Antibody Fv designs against a BON domain-containing protein

The target is a BON domain-containing protein from Gammaproteobacteria bacterium SG8_31.

Target sequence: MDEGEGDVDATWASSYSSTDEDSELARRIGHRLEADPALEKEDLHVQVRRGVVTLKGEVTDIQTLDRAVQTAAGVEGVRRVVSKLTVEVSPS

Starting Fv, numbered sequentially along each chain: VH: EVKLLESGPGLVAPSESLSITCTISGFSLTNSIVSWIRQPPGKGLEWLGVIYTNGGKDFNSLFKSRLSITRDNSKSQVFLEMDSLQTDDTAMYYCAKYIQSLNSEYWGQGTSVTVSS VL: EIVMTQSPKFMSTSIGDRVNITCKATQNVDDEVTWYQQKPGQSPQALIFLASRRFTGVPARFTGSGSGTDFTLTINNVKSEDLADYFCLQEYYPPFTFGSGTKLEIK

Folding the sequences together gives this model.
Amino acid sequence: MDEGEGDVDATWASSYSSTDEDSELARRIGHRLEADPALEKEDLHVQVRRGVVTLKGEVTDIQTLDRAVQTAAGVEGVRRVVSKLTVEVSPS
Amino acid sequence: EVKLLESGPGLVAPSESLSITCTISGFSLTNSIVSWIRQPPGKGLEWLGVIYTNGGKDFNSLFKSRLSITRDNSKSQVFLEMDSLQTDDTAMYYCAKYIQSLNSEYWGQGTSVTVSS
Amino acid sequence: EIVMTQSPKFMSTSIGDRVNITCKATQNVDDEVTWYQQKPGQSPQALIFLASRRFTGVPARFTGSGSGTDFTLTINNVKSEDLADYFCLQEYYPPFTFGSGTKLEIK
């Protein structure tokens, strides 16, 4: 079962919150990230504490990293996004 | 690369208003958060307020009725306005930008404001 | 408001030493503490956020620790360029408040 328009129930164990407000915000952020076609296949993890959002995962490139951060930062109730995202290094 | 520059009036008479502009330049891959901080001569740092990426704001309650923070993204500018200045508002005023995608924070060089008759 | 009591106010140290600077909050601030360095004649520069996370580009010899009310900035292998004032900031509850600062001098 999905949360919201695509991923309501996709909250996983590492999504971490100390209040009901943090849990609701984490769900909204997760939904936005999973609903975005550029981000939906990325393995992204969301933690929220008093409006401070930590994003973890590996993303394809810097533009995708910035897009993930910007999506989370735009959600009402977010104060700050802390990036623990890494960019996948292509062997060449 | 990222640069912040504060521009203010320099000298302000008591009871008058202060307006400071923070102009932000340089390439950035991320949205940012802008804070205002001041430092009275020879003293420590005092937080004034912040404007978040989503337009939300927090203010120092000691100044809340006197402070306004606004942003014009098209000009890459953030504005601090403070009313009813007194001599103890004399300080160096800074803007600071936190760039969330980079986990980086940049400060302007500061602008000196003196409140004197 | 939340008071951040910073100590020591002054510290004199030698190159290569390890330095600890502490901040104590009057109430719980979780991990929402930021550490700053202000070199003479310069604007502050951010070192550590969320008590223990280094900002991008900050040397690994700067580390932060603590949670709740007690926080420590540690400078390992002190270098001459570390001569500065150091400040903590709590960003848990407005007004956000700075510690009074620690002046670090190099012998």

Every structure and binding outcome here is a computed prediction, and none has been measured in the laboratory.

1. The first design makes the replacement light-chain Arg53→Asp in CDR-L2. The arginine packs against the target's Val82 and Lys84, bringing its positive charge close to that of the lysine. The design ranks better than the start and becomes the current lead. Asp53 forms a salt bridge with Lys84, so the gain probably comes from turning a repulsion into an attraction.

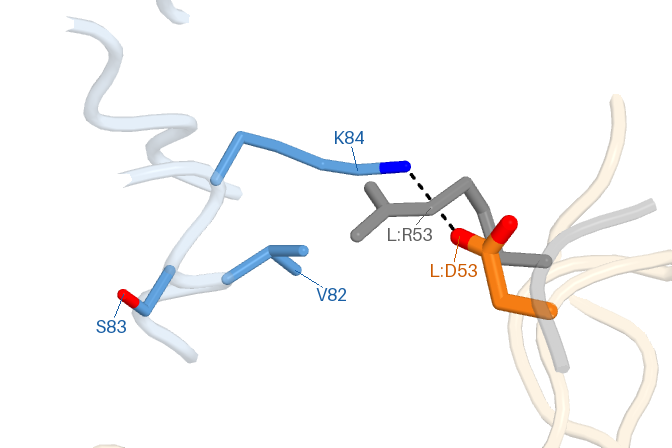
Light-chain Arg53→Asp beside the target's Val82, Ser83 and Lys84, with the old side chain in gray, the new one in orange and target residues in blue. Dashes in these pictures mark polar contacts in a single prediction; the text goes by what most predictions agree on, which may be fewer bonds.

2. Light-chain Asp30→Asn changes a CDR-L1 residue that forms a salt bridge with the target's Arg49. Predicted affinity is lower, and the current lead stands. Asn30 only grazes Arg49. Asparagine is about the size of aspartate but neutral, which suggests that the charge is what matters here.

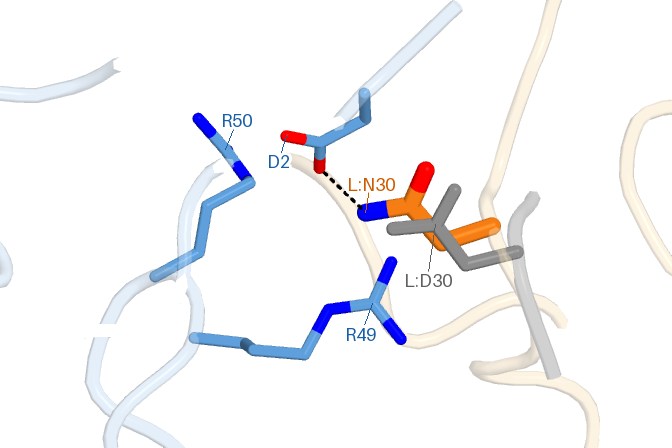
Light-chain Asp30→Asn with the target's Asp2, Arg49 and Arg50.

3. This design combines heavy-chain Asn31→Arg in CDR-H1 with heavy-chain Tyr98→Trp and Leu102→Phe in CDR-H3. Asn31 rests against the target's Gln70, Tyr98 lies against its Arg80, and Leu102 has no lasting contact with it. The combination is predicted to stabilize the complex and becomes the current lead, with all three replacements carried forward. Arg31 stays against Gln70, adds a backbone hydrogen bond to it, and forms a salt bridge with the target's Asp66. Trp98 offers Arg80 a broader aromatic face, and Phe102 reaches the target's hydrophobic Ile62. Each change could plausibly help, but their contributions cannot be separated.

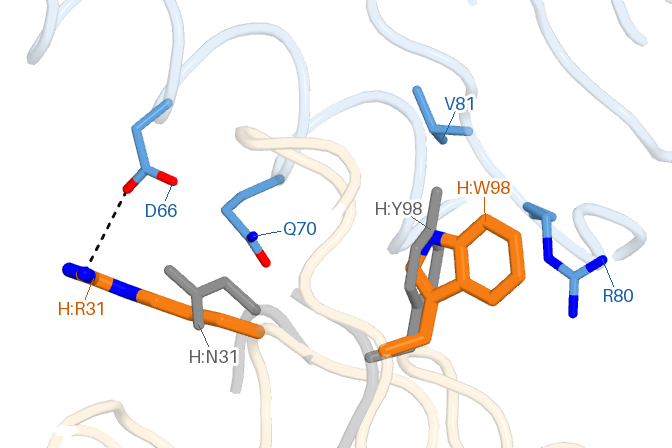
Heavy-chain Asn31→Arg and Tyr98→Trp with the target's Asp66, Gln70, Arg80 and Val81.

4. Light-chain Glu32→Tyr alters a CDR-L1 residue that makes salt bridges with the target's Arg50 and Arg79. The design ranks worse than the current lead and is set aside. Tyr32 packs against the target's Arg49, Arg50 and Val52 and hydrogen-bonds to the Arg49 backbone. The pose also shifts, and heavy-chain Ser101 loses its packing against the target's Val69. The new contacts apparently do not repay the loss of an acid among the arginines.

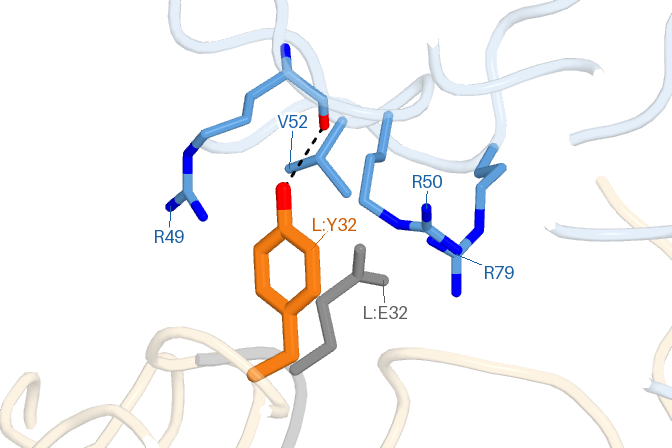
Light-chain Glu32→Tyr with the target's Arg49, Arg50, Val52 and Arg79.

5. Light-chain Glu32→Tyr is now paired with light-chain Leu50→Phe in CDR-L2. In the current lead, Glu32 bridges the target's Arg50 and Arg79, while Leu50 just brushes its Val82. The pair is predicted to impair binding severely, and neither replacement is kept. Tyr32 hydrogen-bonds to the target's Arg49 and packs against it and Val52, Phe50 meets Val52 and Val82, and heavy-chain Ser101 again loses the target's Val69. The drop is larger than in design 4, so Phe50 seems to add a cost alongside Tyr32, although its contacts do not show why.

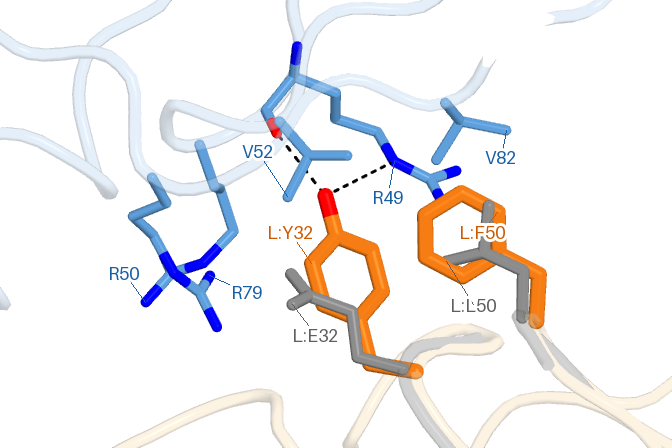
Light-chain Glu32→Tyr and Leu50→Phe with the target's Arg49, Arg50, Val52, Arg79 and Val82.

6. The next design carries heavy-chain Tyr52→Ala in CDR-H2, together with light-chain Asp31→Asn and Asp53→Glu. Tyr52 packs against the target's Arg79, while Asp31 and Asp53 form salt bridges with its Arg49 and Lys84, respectively. Predicted affinity is far lower, so the current lead remains. The antibody cannot be placed reliably, leaving no new contacts to inspect. Removing a ring, neutralizing a charge and lengthening an acid could each contribute, and none can be singled out.

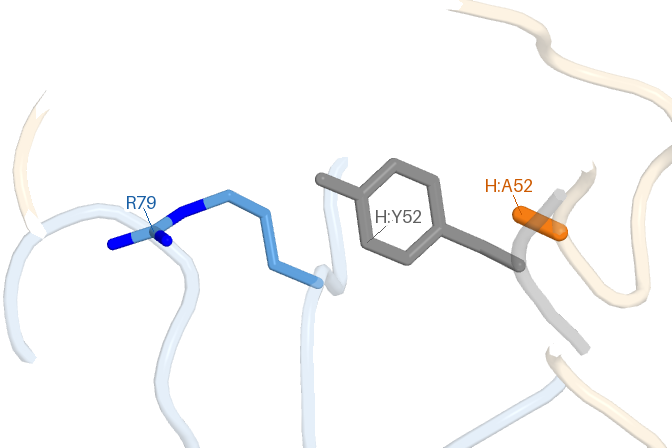
Heavy-chain Tyr52→Ala, laid onto the earlier design's pose, with the target's Arg79.

7. Light-chain Tyr92→Phe removes a hydroxyl in CDR-L3. The tyrosine lies against the target's Arg50 and makes a backbone hydrogen bond to it. The replacement is predicted to be tolerated, ranking about level with the current lead, and is not adopted. Phe92 preserves both interactions, so the hydroxyl appears dispensable.

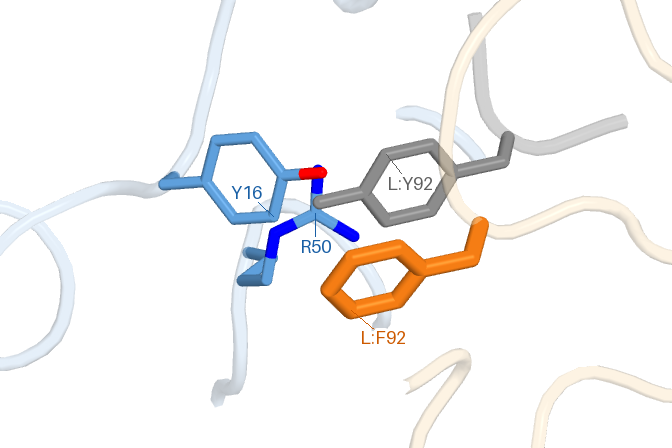
Light-chain Tyr92→Phe with the target's Tyr16 and Arg50.

8. Light-chain Phe49→Ala shortens a framework residue that, in the current lead, makes only glancing contact with the target's Val82. The replacement is predicted to be highly damaging and is dropped. No dependable pose emerges. So light a contact does not explain so large a loss; one possibility is that the ring supports the antibody's neighboring loops.

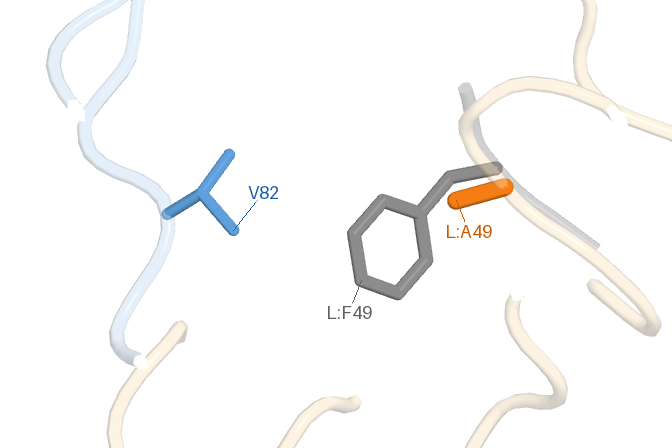
Light-chain Phe49→Ala, laid onto the earlier design's pose, with the target's Val82.

9. Heavy-chain Ser32→Gly in CDR-H1 comes with light-chain Tyr93→Leu in CDR-L3. Ser32 has no persistent target contact, and Tyr93 only skims the target's Trp12 and Ser14. The pair is predicted to improve binding, and this design becomes the current lead. Neither new residue touches the target consistently, so the contacts leave the gain unexplained. An effect on loop shape is conceivable, from either replacement or both.

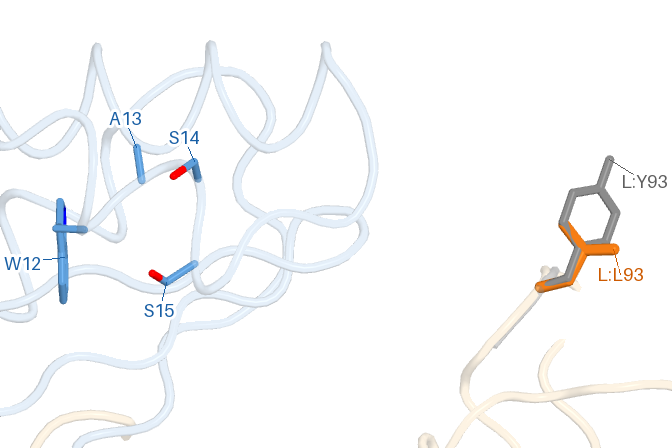
Light-chain Tyr93→Leu with the target's Trp12, Ala13, Ser14 and Ser15.

10. Light-chain Glu91→Leu changes a CDR-L3 residue that forms a salt bridge with the target's Arg80 and a backbone hydrogen bond to its Arg79. The design ranks far worse and is discarded. Its placement on the target is uncertain. Leucine can neither pair with a charge nor hydrogen-bond through its side chain, so Arg80 probably loses an important partner.

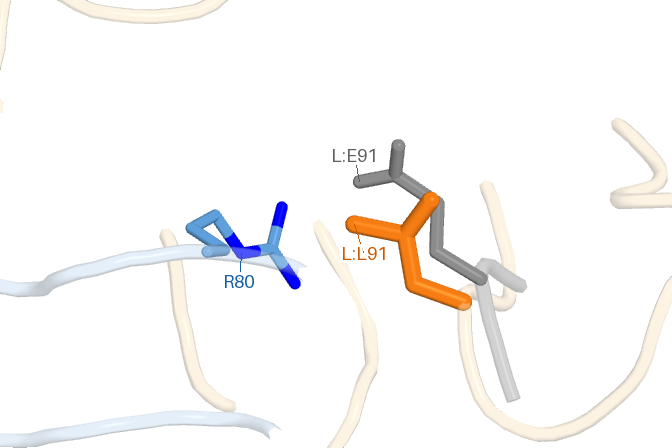
Light-chain Glu91→Leu, laid onto the earlier design's pose, with the target's Arg80.

11. Here heavy-chain Asn54→Gln in CDR-H2 joins light-chain Tyr92→Ala. Asn54 sits against the target's Gly74 and hydrogen-bonds to the backbone of its Val75 and Val78. Tyr92 has its packing and backbone hydrogen bond with the target's Arg50. Together the replacements are predicted to destabilize the complex, and the current lead holds. Gln54 keeps the Gly74 and Val78 contacts but loses Val75, and Ala92 scarcely reaches the target's Arg50 and Arg79. Heavy-chain Arg31 also loses its backbone hydrogen bond to the target's Gln70. The longer amide may fit the target's loop less well, or the missing ring may be responsible.

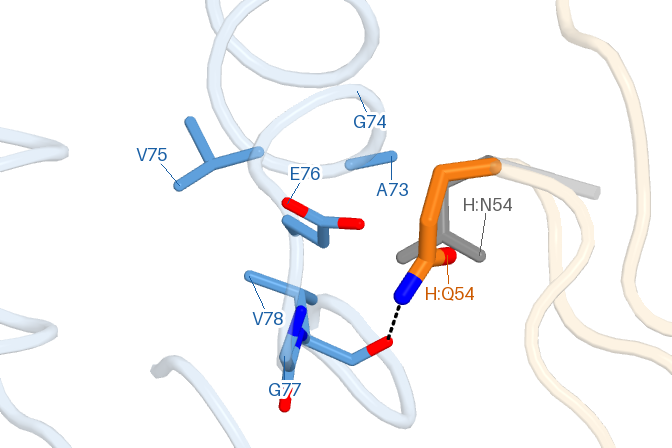
Heavy-chain Asn54→Gln with the target's Ala73, Gly74, Val75, Glu76, Gly77 and Val78.

12. Heavy-chain Asn54→Gln is combined with light-chain Phe49→Tyr and Glu91→Leu. In the current lead, Asn54 contacts the target's Gly74, Val75 and Val78, Phe49 packs against its Val82, and Glu91 engages its Arg79 and Arg80. Predicted affinity falls sharply, and nothing is carried forward. There is no trustworthy pose. Leu91 alone produces a similar result in design 10, so little can be learned about the other replacements.

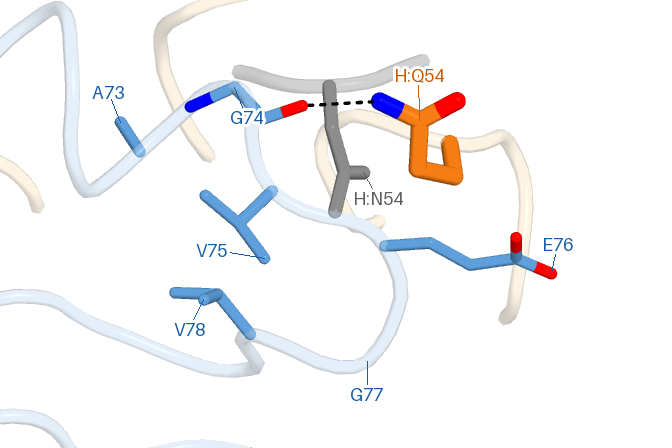
Heavy-chain Asn54→Gln beside the target's stretch from Ala73 to Val78.

13. This design pairs heavy-chain Asn54→Gln with light-chain Glu91→Leu and leaves light-chain Phe49 in place. Asn54 normally hydrogen-bonds to the target's backbone at Val75 and Val78, and Glu91 pairs with its Arg80. The design ranks far worse than the current lead and is not kept. The pose is again unresolved. Leu91 is common to designs 10, 12 and 13, making it the likeliest cause.

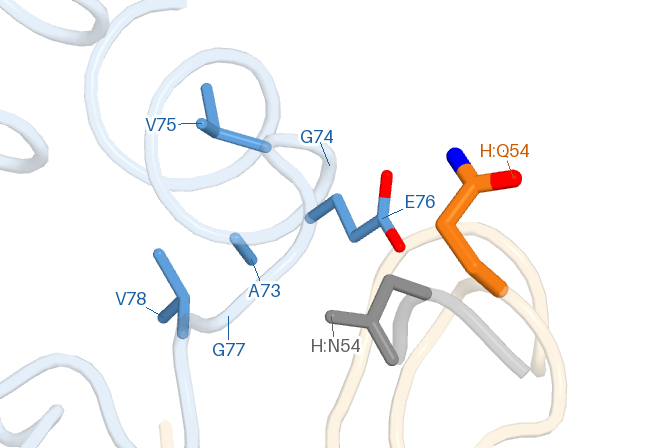
Heavy-chain Asn54→Gln with target residues Ala73 through Val78.

14. Light-chain Glu91→Lys reverses the charge of the residue that forms a salt bridge with the target's Arg80 and a backbone hydrogen bond to its Arg79. The replacement is predicted to impair binding, and the current lead stays. Lys91 merely packs against Arg80, while Arg79 trades its salt bridge with light-chain Glu32 for one with heavy-chain Asp58. Both lysine and leucine deprive Arg80 of its acidic partner, which probably explains why both lose ground. The milder penalty for lysine, despite its like charge, may reflect its flexible, polar side chain or the new pairing of Arg79.

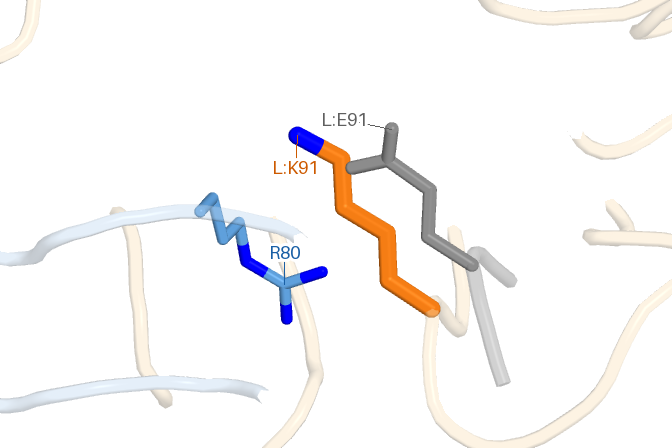
Light-chain Glu91→Lys with the target's Arg80.

15. Light-chain Ser52→Asp in CDR-L2 accompanies light-chain Tyr92→Ala. Ser52 makes no regular contact with the target, whereas Tyr92 packs against its Arg50 and forms a backbone hydrogen bond to it. The design ranks worse and is set aside. Asp52 finds no stable partner on the target, and Ala92 makes a backbone hydrogen bond to the target's Arg79 instead. Arg50 switches its salt bridge from light-chain Glu32 to light-chain Asp30. With designs 7 and 11, this suggests that a ring at position 92 helps position Arg50, although Ala92 is never tested alone.

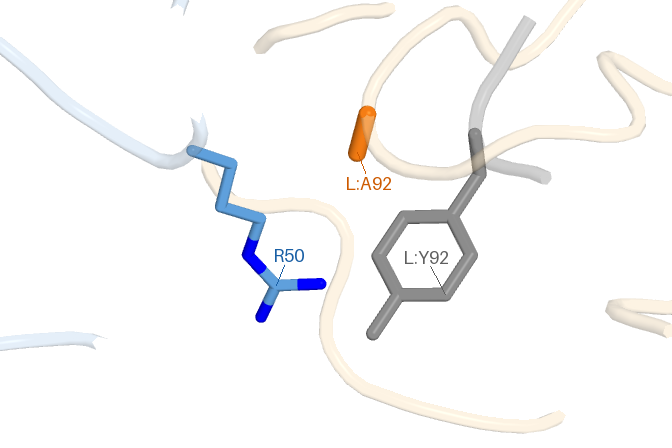
Light-chain Tyr92→Ala with the target's Arg50.

The best design overall is design 9, which ranks far better than the start and has a confidently predicted interface. It carries heavy-chain Asn31→Arg, Ser32→Gly, Tyr98→Trp and Leu102→Phe, with light-chain Arg53→Asp and Tyr93→Leu.

Final sequence: VH: EVKLLESGPGLVAPSESLSITCTISGFSLTRGIVSWIRQPPGKGLEWLGVIYTNGGKDFNSLFKSRLSITRDNSKSQVFLEMDSLQTDDTAMYYCAKWIQSFNSEYWGQGTSVTVSS VL: EIVMTQSPKFMSTSIGDRVNITCKATQNVDDEVTWYQQKPGQSPQALIFLASDRFTGVPARFTGSGSGTDFTLTINNVKSEDLADYFCLQEYLPPFTFGSGTKLEIK

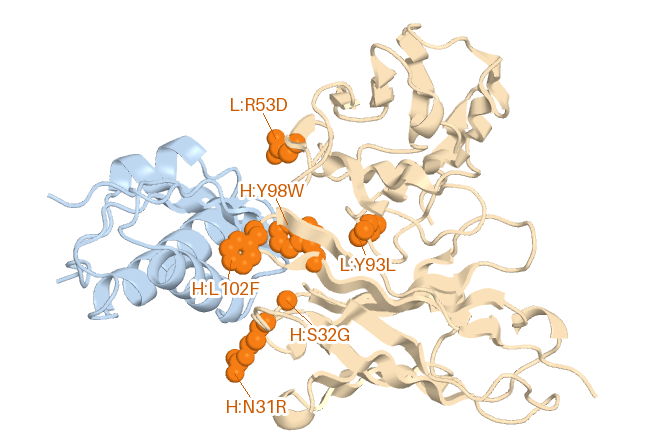
The whole final complex, with the target in pale blue, the binder in pale orange and side chains that differ from the start as orange spheres.

The predictions favor a binder that meets this target's basic residues with acids. On the light chain, Asp30 pairs with the target's Arg49, Glu32 with Arg50 and Arg79, Glu91 with Arg80, and Asp53 with Lys84, and single replacements support an acid at each position. Aromatic rings appear to complement these pairs: heavy-chain Tyr52 and Trp98 lie against the target's Arg79 and Arg80, and either tyrosine or phenylalanine at light-chain 92 suits its Arg50. Light-chain Phe49, beside the target's Val82, is also worth keeping.

Along the target's helix, the favored design has heavy-chain Phe102 against Ile62, Ser101 hydrogen-bonded to Asp66, Arg31 making a backbone hydrogen bond to Gln70, and Thr53 against Ala73. Heavy-chain amides engage the target's backbone, with Asn54 at Val75 and Val78, Gln100 at Val81, and Asn103 at Ser83. None of these positions is tested in isolation, so their preferences are less certain.

The predictions argue against placing a positive charge near the target's Lys84, cutting light-chain Phe49 back to alanine, or neutralizing or reversing the acids that face the target's arginines, even in exchange for more packing.